# Reshaping a nanobody against an S4 domain

Target, an RNA-binding S4 domain-containing protein from Alphaproteobacteria: MRLDKWLFYSRFFNTRAKSSEACSSGNILVNKIKKYNSSYNVSINDIITLAKDQKVNIVKILKLPKNRISPKDTKLTYEQIK

Starting nanobody: DVQLVESGGGLVQPGGSLRLSCAASGRSISDDVVGWFRQAPGKAREFVVAIWGSVPLGDAVSLEGRFTISRDNAKNTVYLQINSLRPEDTAVYYCASLEVVYTVDAFKPEDYDYWGQGTLVTVSS

Computed backbone of the complex, before any changes:
């Protein structure tokens, strides 16, 4: 599944364009490596590092959603690593 | 493993500006969270602003956007631009760095691993 799609569907960004911009700006890590290409394919168990809510979040992908998920269900697609 | 040295403090008049620098040595801080904190006499240490990569992690609401963080990874240095200075901005300003191994809160000073010695900013009243 495309990285920018996963970020948008999981509601880390409000638009797919903003998800893609975060990638091209070097602000998204997949498995500790910056992924500038927003079309990079992510899989279940991939580790994403990104800034949100004044935090640097490290999350593990649990699901590859087929559609943008509801705000209340966002934590079903990832597990936050503490 | 990393040492932080702040500079650029001094005496300024109300409405003035300063640019503080936080120079790192020992290792690169380009992937760290770097935060600025300040401590006025008799007050608790207060979060000012932080950055990770090229992403500002926000600032304290009371600062009203007067403070801007930036970095120059080639110089291993983070900057704090302080504009429209007020007497209540008088404090010792500290930079701190935090290696991202877990999910971290940029505004919590207890989460930061390394601290500079601070630089004094005095705004005349």
């Amino acid at each position: 599944m495309r990285l920018d799609k996963w970020l948008f569907y999981s509601r880390f960004f409000n638009t797919r364009a903003k998800s893609s911009e975060a990638c091209s700006s070097g602000n998204i890590l997949v498995n500790k490596i910056k992924k500038y290409n927003s079309s990079y394919n992510v899989s279940i168990n991939d580790i994403i590092t990104l800034a949100k809510d004044q935090k640097v979040n490290i999350v593990k992908i649990l699901k590859l959603p087929k559609n943008r998920i509801s705000p209340k269900d966002t934590k079903l697609t990832y597990e936050q690593i503490k | 493993d990393v040492q932080l040295v702040e500079s650029g403090g001094g005496l300024v008049q109300p409405g003035g500006s300063l640019r503080l620098s936080c120079a790192a040595s020992g290792r690169s801080i380009s992937d760290d969270v770097v935060g600025w904190f300040r401590q006025a006499p008799g007050k608790a240490r207060e979060f000012v602003v932080a950055i990770w990569g090229s992403v500002p992690l926000g600032d304290a609401v009371s600062l009203e956007g007067r403070f801007t963080i930036s970095r120059d990874n080639a110089k291993n240095t983070v900057y704090l631009q302080i504009n429209s200075l007020r007497p209540e901005d008088t404090a010792v300003y500290y930079c701190a760095s935090l290696e991202v191994v877990y999910t971290v809160d940029a505004f919590k000073p207890e989460d930061y691993d390394y601290w500079g010695q601070g630089t004094l900013v005095t705004v005349s009243s």

The site spans the target's N27–K34 stretch, its T49–I58 strand region and its C-terminal tail. Numbering is sequential along each chain, not an antibody scheme. Substituted residues are always the nanobody's, and their contact partners the target's.

All structures and outcomes here come from computation, not experiment. Each trial modifies the best design so far, called the reference.

## Trial 1: V100->P

Q: V100 in CDR3 packs against target V56. Is V100->P likely to gain or lose affinity?

A: Likely to gain, so it becomes the reference. Proline keeps that contact, and nanobody Y102 now reaches target I81. The ring may steady the loop.

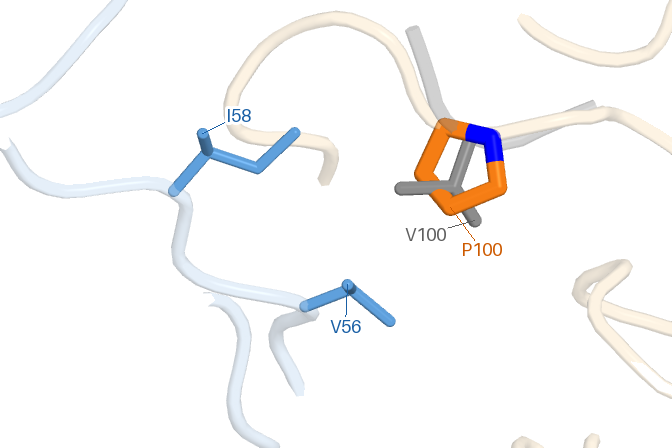
V100->P beside target V56 and I58, with the old side chain gray, the new orange and target residues blue. Each close-up shows one of several predicted models, with close polar atoms joined by dashes; the discussion ignores those that don't recur across predictions.

## Trial 2: L57->Y

Q: L57 in CDR2 grazes target A51 and Q54–V56. Does L57->Y compromise binding?

A: Yes, in the prediction, so leucine stays. No reliable pose emerges; tyrosine may be too bulky here.

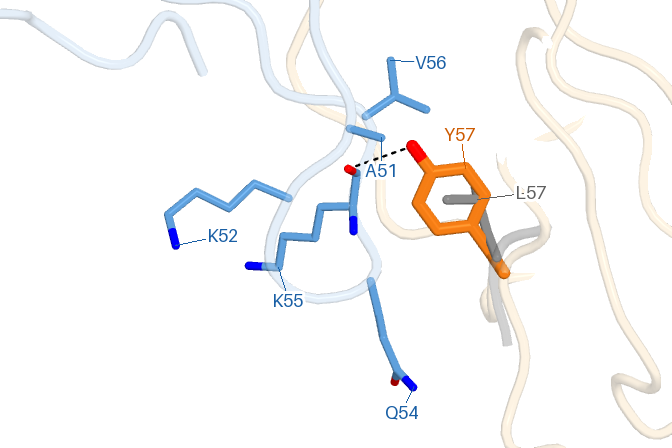
L57->Y beside target A51, K52 and Q54–V56.

## Trial 3: G53->L

Q: G53 in CDR2 just brushes target N27. Would G53->L be an upgrade?

A: Yes, a large predicted upgrade, and it is kept. Leucine packs against N27, probably filling space glycine leaves empty. Nanobody A106 gains a backbone hydrogen bond to Q54, while D31 loses a salt bridge to K34 and W52 its N27 contact.

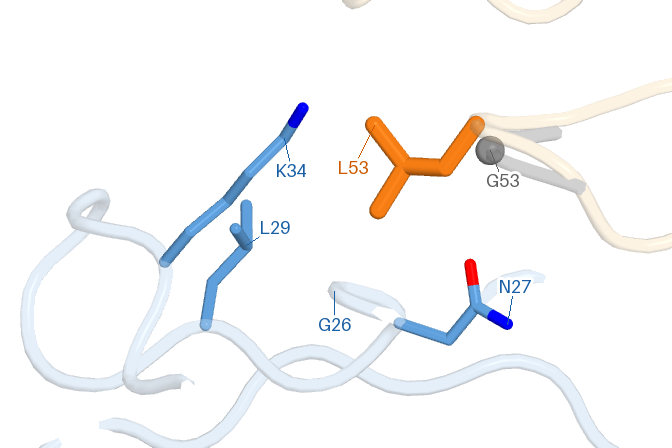
G53->L beside target G26, N27, L29 and K34.

## Trial 4: V33->Y, F107->L

Q: V33 in CDR1 rests on target V56; F107 in CDR3 skims Q54. Should V33->Y and F107->L enter affinity maturation?

A: No; they are predicted to undermine binding badly, leaving no dependable pose. Tyrosine may crowd V56, though neither substitution is isolated.

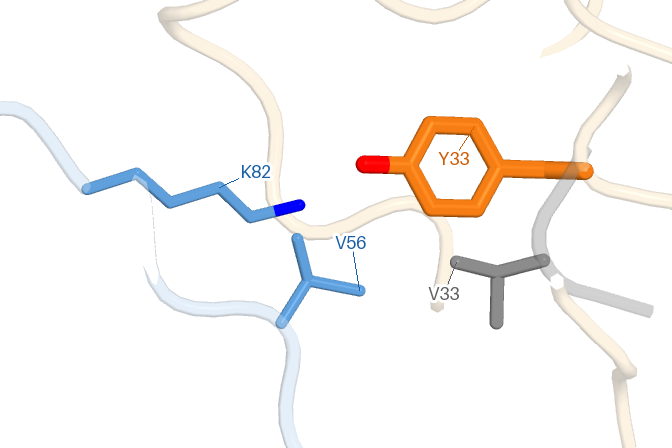
V33->Y beside target V56 and K82.

## Trial 5: S54->H, Y102->V, D105->W, A106->H

Q: S54 in CDR2 hydrogen-bonds to target N27. In CDR3, Y102 touches K82, D105 salt-bridges K55, and A106 bonds to Q54's backbone. How would these four substitutions fare?

A: Likely worse than the reference. V102 still touches K82, but H54 keeps only its backbone bond, W105 cannot form the salt bridge, and H106 loses Q54. Nanobody V33 and V104 stop packing on V56. Any of these losses could contribute.

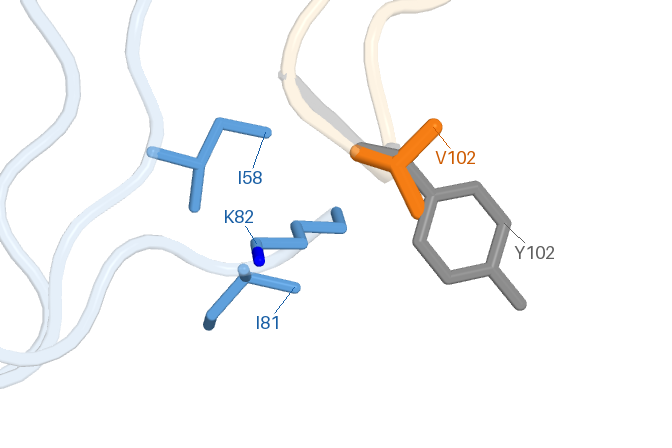
Y102->V beside target I58, I81 and K82.

## Trial 6: T103->E

Q: T103 in CDR3 packs against target N57 and Q80 and hydrogen-bonds to the backbones of I58 and I81. Is T103->E beneficial, detrimental or neutral?

A: Detrimental, as modelled, so it is dropped. Glutamate salt-bridges K55 but gives up threonine's contacts, and nanobody V33 and V104 stop packing on V56. In this setting the charge pair apparently cannot compensate.

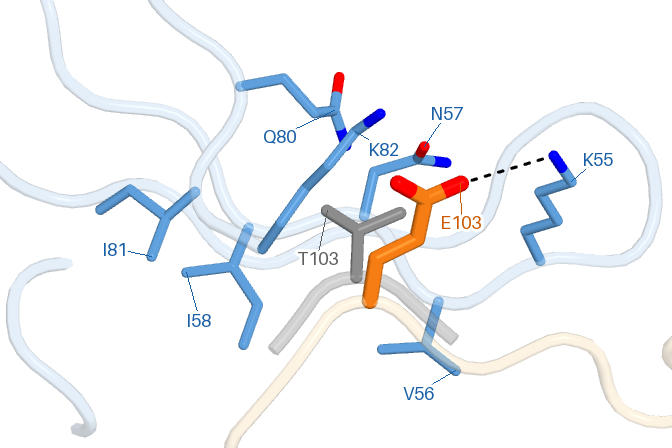
T103->E beside target K55–I58 and Q80–K82.

## Trial 7: W52->F, L53->Y, L57->Q, D59->M

Q: In CDR2, W52 covers target L29, T49–A51 and V56, L53 packs on N27, and L57 and D59 lie lightly against Q54. Is this variant likely to gain or lose affinity?

A: Likely to lose a great deal. Without a trustworthy pose, the cause cannot be located.

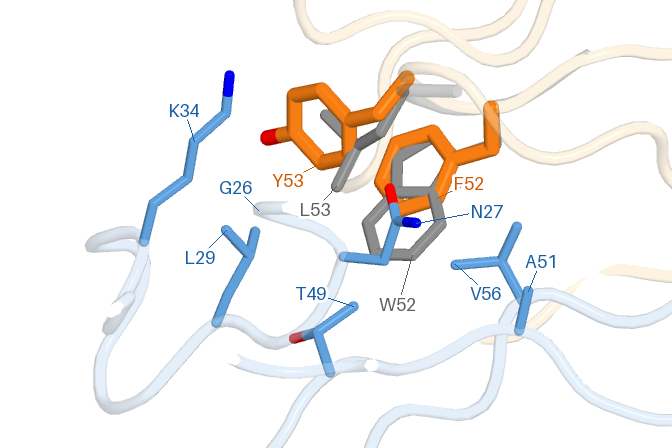
W52->F and L53->Y laid onto the earlier pose, near target N27, L29, T49 and V56.

## Trial 8: S30->D, D31->T, W52->F, T103->E

Q: In CDR1, S30 has no stable contact and D31 grazes target K34. W52 covers the L29–V56 patch, and T103 holds the I58 and I81 backbones. Do these substitutions compromise binding?

A: No, they are predicted to strengthen it, and all four carry forward. D30 brushes K34, T31 packs on L29, and F52 keeps the patch except A51. Nanobody S54, V104 and A106 each lose a contact. E103 salt-bridges K55 and, unlike in trial 6, retains the I81 backbone bond, suggesting that its value depends on context.

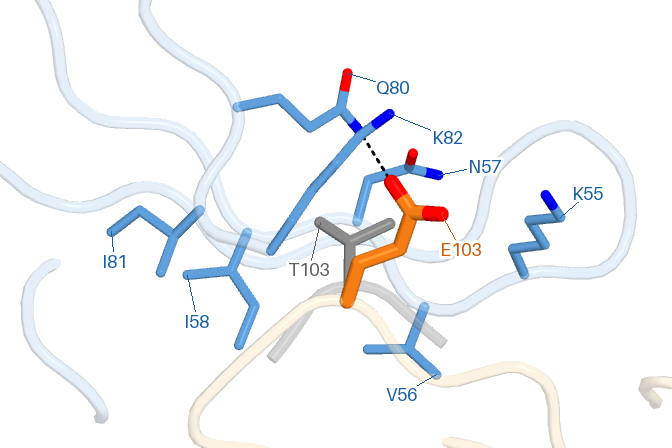
T103->E beside target K55–I58 and Q80–K82.

## Trial 9: G58->Y, P100->T

Q: G58 in CDR2 hydrogen-bonds through its backbone to target Q54; P100 packs on V56. Would G58->Y with P100->T be an upgrade?

A: No, a steep predicted downgrade. Both contacts survive, but nanobody E103 loses its salt bridge and V104 its backbone bond to V56. CDR3 may sit differently, through either substitution.

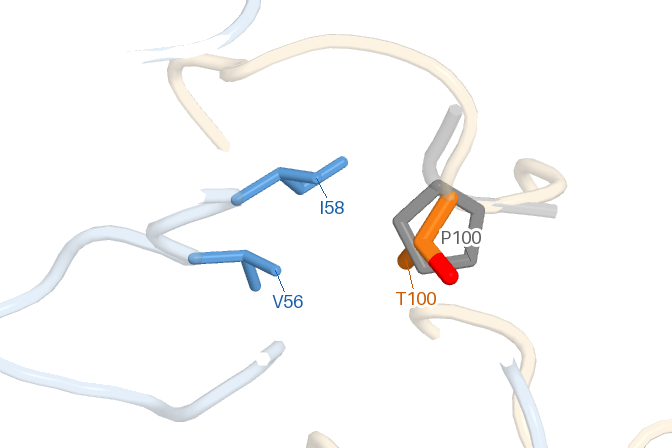
P100->T beside target V56 and I58.

## Trial 10: E103->D

Q: E103 salt-bridges target K55 and bonds to I81's backbone. Should E103->D enter affinity maturation?

A: No; it seems to weaken modelled binding. Aspartate keeps I81 and bonds to I58's backbone but loses K55, probably through shorter reach. Nanobody V104 also trades its V56 backbone bond for packing.

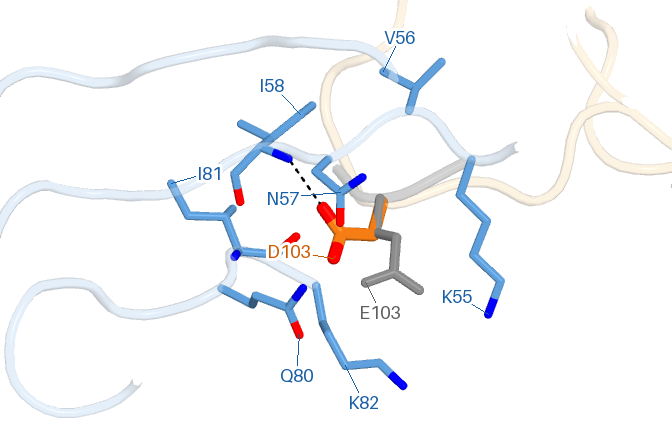
E103->D beside target K55–I58 and Q80–K82.

## Trial 11: T31->I, F52->K

Q: T31 touches target L29; F52 covers L29, T49, L50 and V56. How would T31->I with F52->K fare?

A: Likely far worse than the reference, with no credible pose. Placing a charge on this largely nonpolar patch is a plausible cause, though isoleucine may contribute.

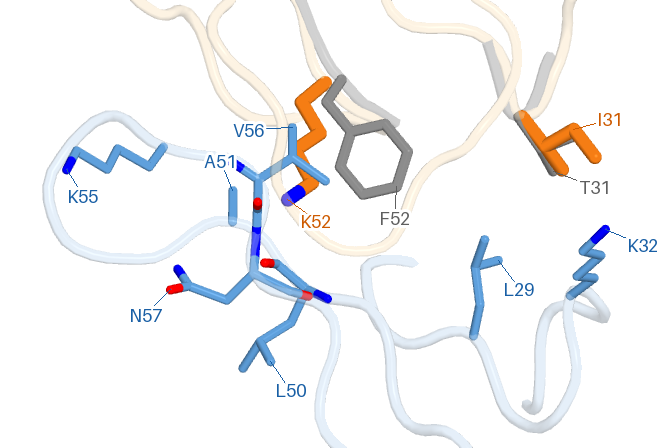
F52->K and T31->I laid onto the earlier pose, near target L29, K32, L50 and V56.

## Trial 12: F52->M, E103->L

Q: F52 covers the nonpolar patch, and E103 pairs with target K55. Is F52->M with E103->L beneficial, detrimental or neutral?

A: Strongly detrimental, by prediction. Methionine reaches only T49 and V56, while leucine touches K82 and forfeits the salt bridge. Nanobody P100, Y102 and V104 lose contacts too. Both ring coverage and charge may be missed.

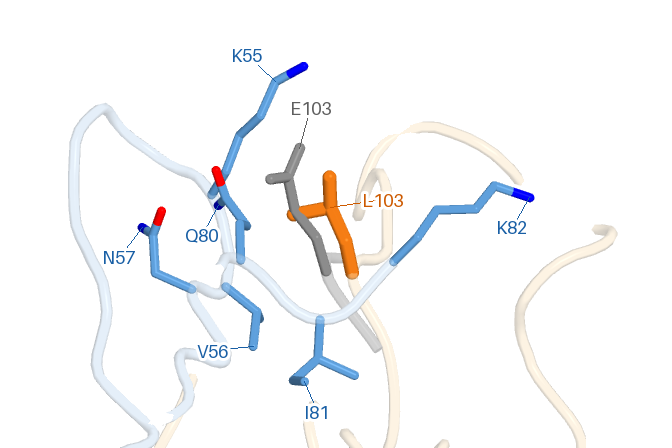
E103->L beside target K55–N57 and Q80–K82.

## Trial 13: F52->Y, P56->V

Q: F52 touches target L29 among others; nanobody P56 in CDR2 has no lasting contact. Are F52->Y and P56->V likely to gain or lose affinity?

A: Likely to lose. Tyrosine misses L29, the new valine finds no partner, and nanobody L53 leaves K34. The hydroxyl or the lost proline may disturb CDR2.

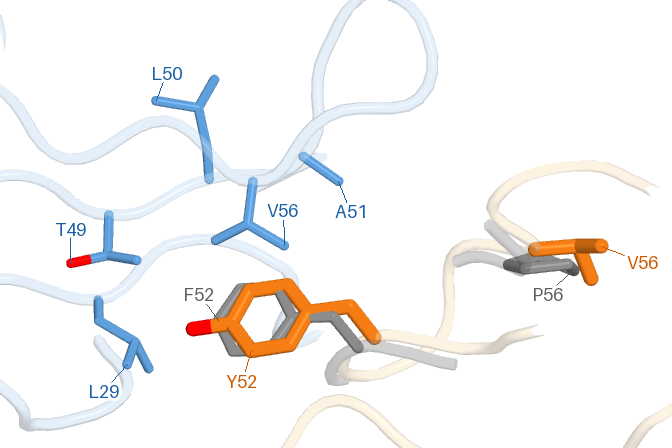
F52->Y and P56->V, with target L29, T49–A51 and V56.

## Trial 14: L98->V, D105->E

Q: Neither L98 nor D105 in CDR3 steadily touches the target in the reference. Do L98->V and D105->E compromise binding?

A: No, predicted binding improves, and both are kept. V98 makes no steady contact, while E105 packs on and salt-bridges target K55. Longer reach is a plausible explanation, although V98 could act indirectly.

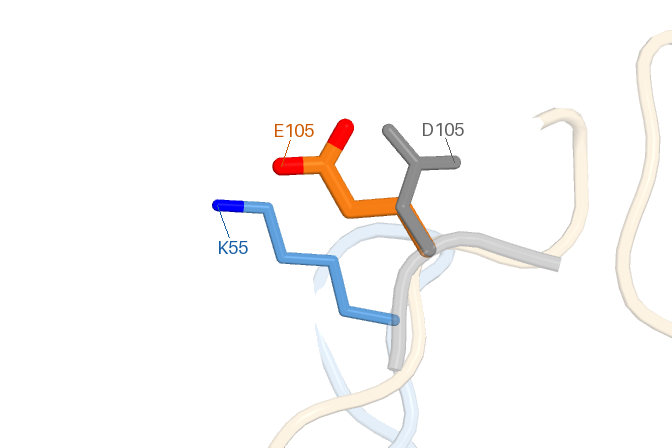
D105->E beside target K55.

## Trial 15: F52->W, P100->D

Q: F52 covers target L29, T49–A51 and V56; P100 touches T49 and V56. Would F52->W with P100->D be an upgrade?

A: No, a major predicted downgrade. Tryptophan keeps the same partners, but aspartate has none, and nanobody T31 and L53 leave L29. A charge beside V56 may be unfavorable, or the larger ring may displace its neighbors.

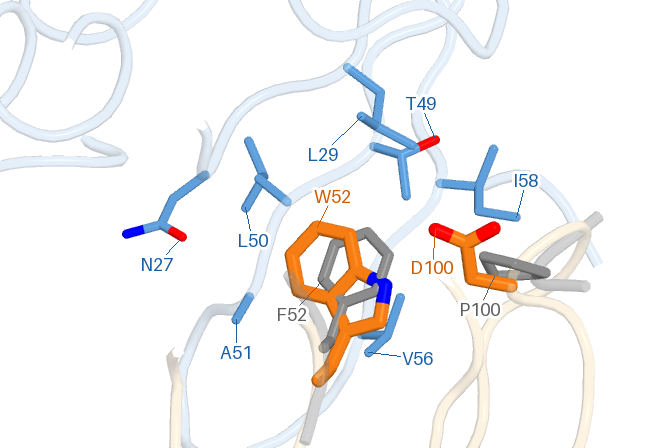
F52->W and P100->D beside target L29, T49–A51, V56 and I58.

## Trial 16: Y102->A

Q: Y102 packs against target I81 and K82. Should Y102->A enter affinity maturation?

A: Optional; predicted binding is about unchanged, and the reference stands. Alanine touches only K82, suggesting the ring adds little.

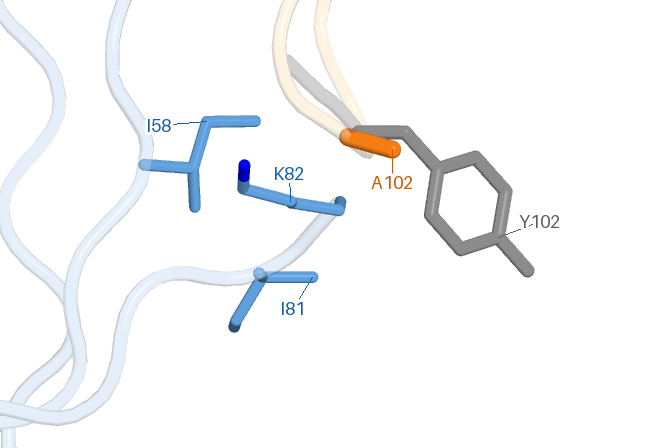
Y102->A beside target I58, I81 and K82.

## Trial 17: D30->S, L53->G, V101->L, E103->T

Q: D30 grazes target K34, L53 covers N27–L29 and K34, V101 in CDR3 skims K32, I58 and I81, and E103 salt-bridges K55. How would this variant fare?

A: Likely worse than the reference. S30 hydrogen-bonds to K34 and L101 packs on K32, but these gains probably cannot replace L53's packing and E103's salt bridge.

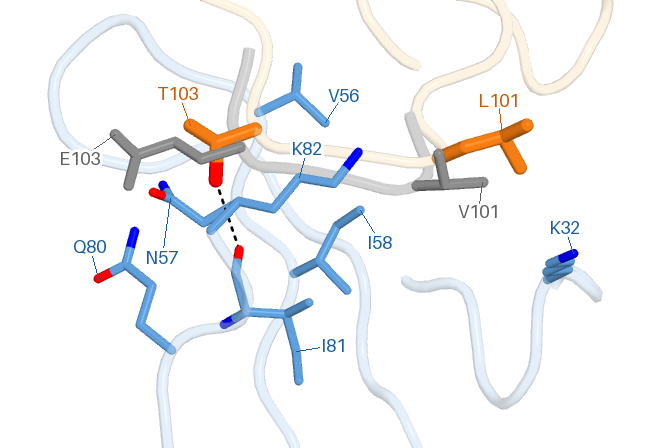
E103->T and V101->L beside target K32, V56–I58 and Q80–K82.

## Trial 18: V33->T

Q: V33 packs against target V56. Is V33->T beneficial, detrimental or neutral?

A: Highly detrimental, as computed. Threonine loses V56 and the pose shifts, rearranging CDR2's contacts. Since the two side chains are similar in shape, the added polarity is the likely cause.

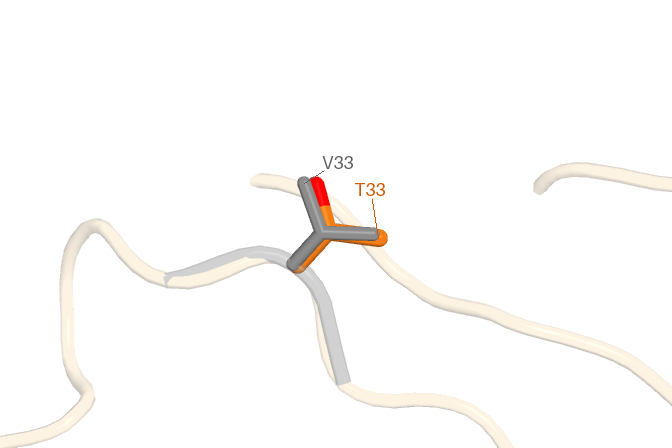
V33->T, with the old nanobody laid onto the new pose and no target residue near enough to draw.

## What this target wants

The best design, from trial 14, is predicted to bind far better than the start, with a confidently modelled interface.

Final nanobody: DVQLVESGGGLVQPGGSLRLSCAASGRSIDTDVVGWFRQAPGKAREFVVAIFLSVPLGDAVSLEGRFTISRDNAKNTVYLQINSLRPEDTAVYYCASVEPVYEVEAFKPEDYDYWGQGTLVTVSS

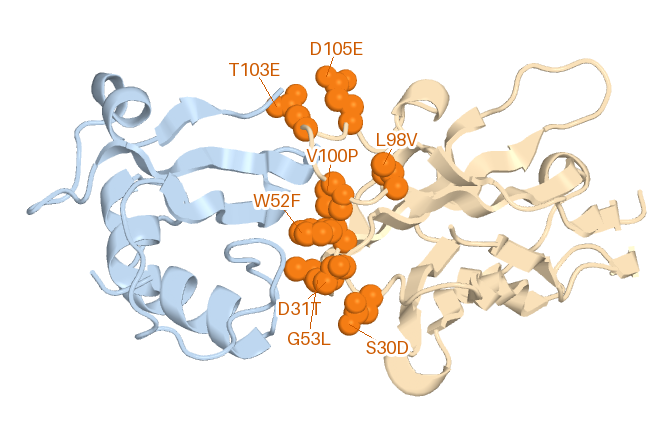
The final complex, target pale blue and nanobody pale orange, with changed side chains as orange spheres.

The predictions favor nonpolar cover for target V56 and L29: valine at nanobody position 33, an aromatic ring at 52 (phenylalanine in the best design), leucine at 53 and proline at 100. They also favor glutamates at 103 and 105 reaching target K55, although both arrive with other substitutions and E103 alone is unfavorable. Backbone hydrogen bonds from nanobody S54, G58, E103 and V104 to target N27, Q54, I81 and V56, respectively, complete the interface. Position 102 tolerates a small side chain.

The predictions disfavor threonine at 33, tyrosine at 57 and shortening E103 to aspartate. Less certainly, because the evidence comes from combined substitutions, they argue against bulk at 33 and charges at 52 or 100.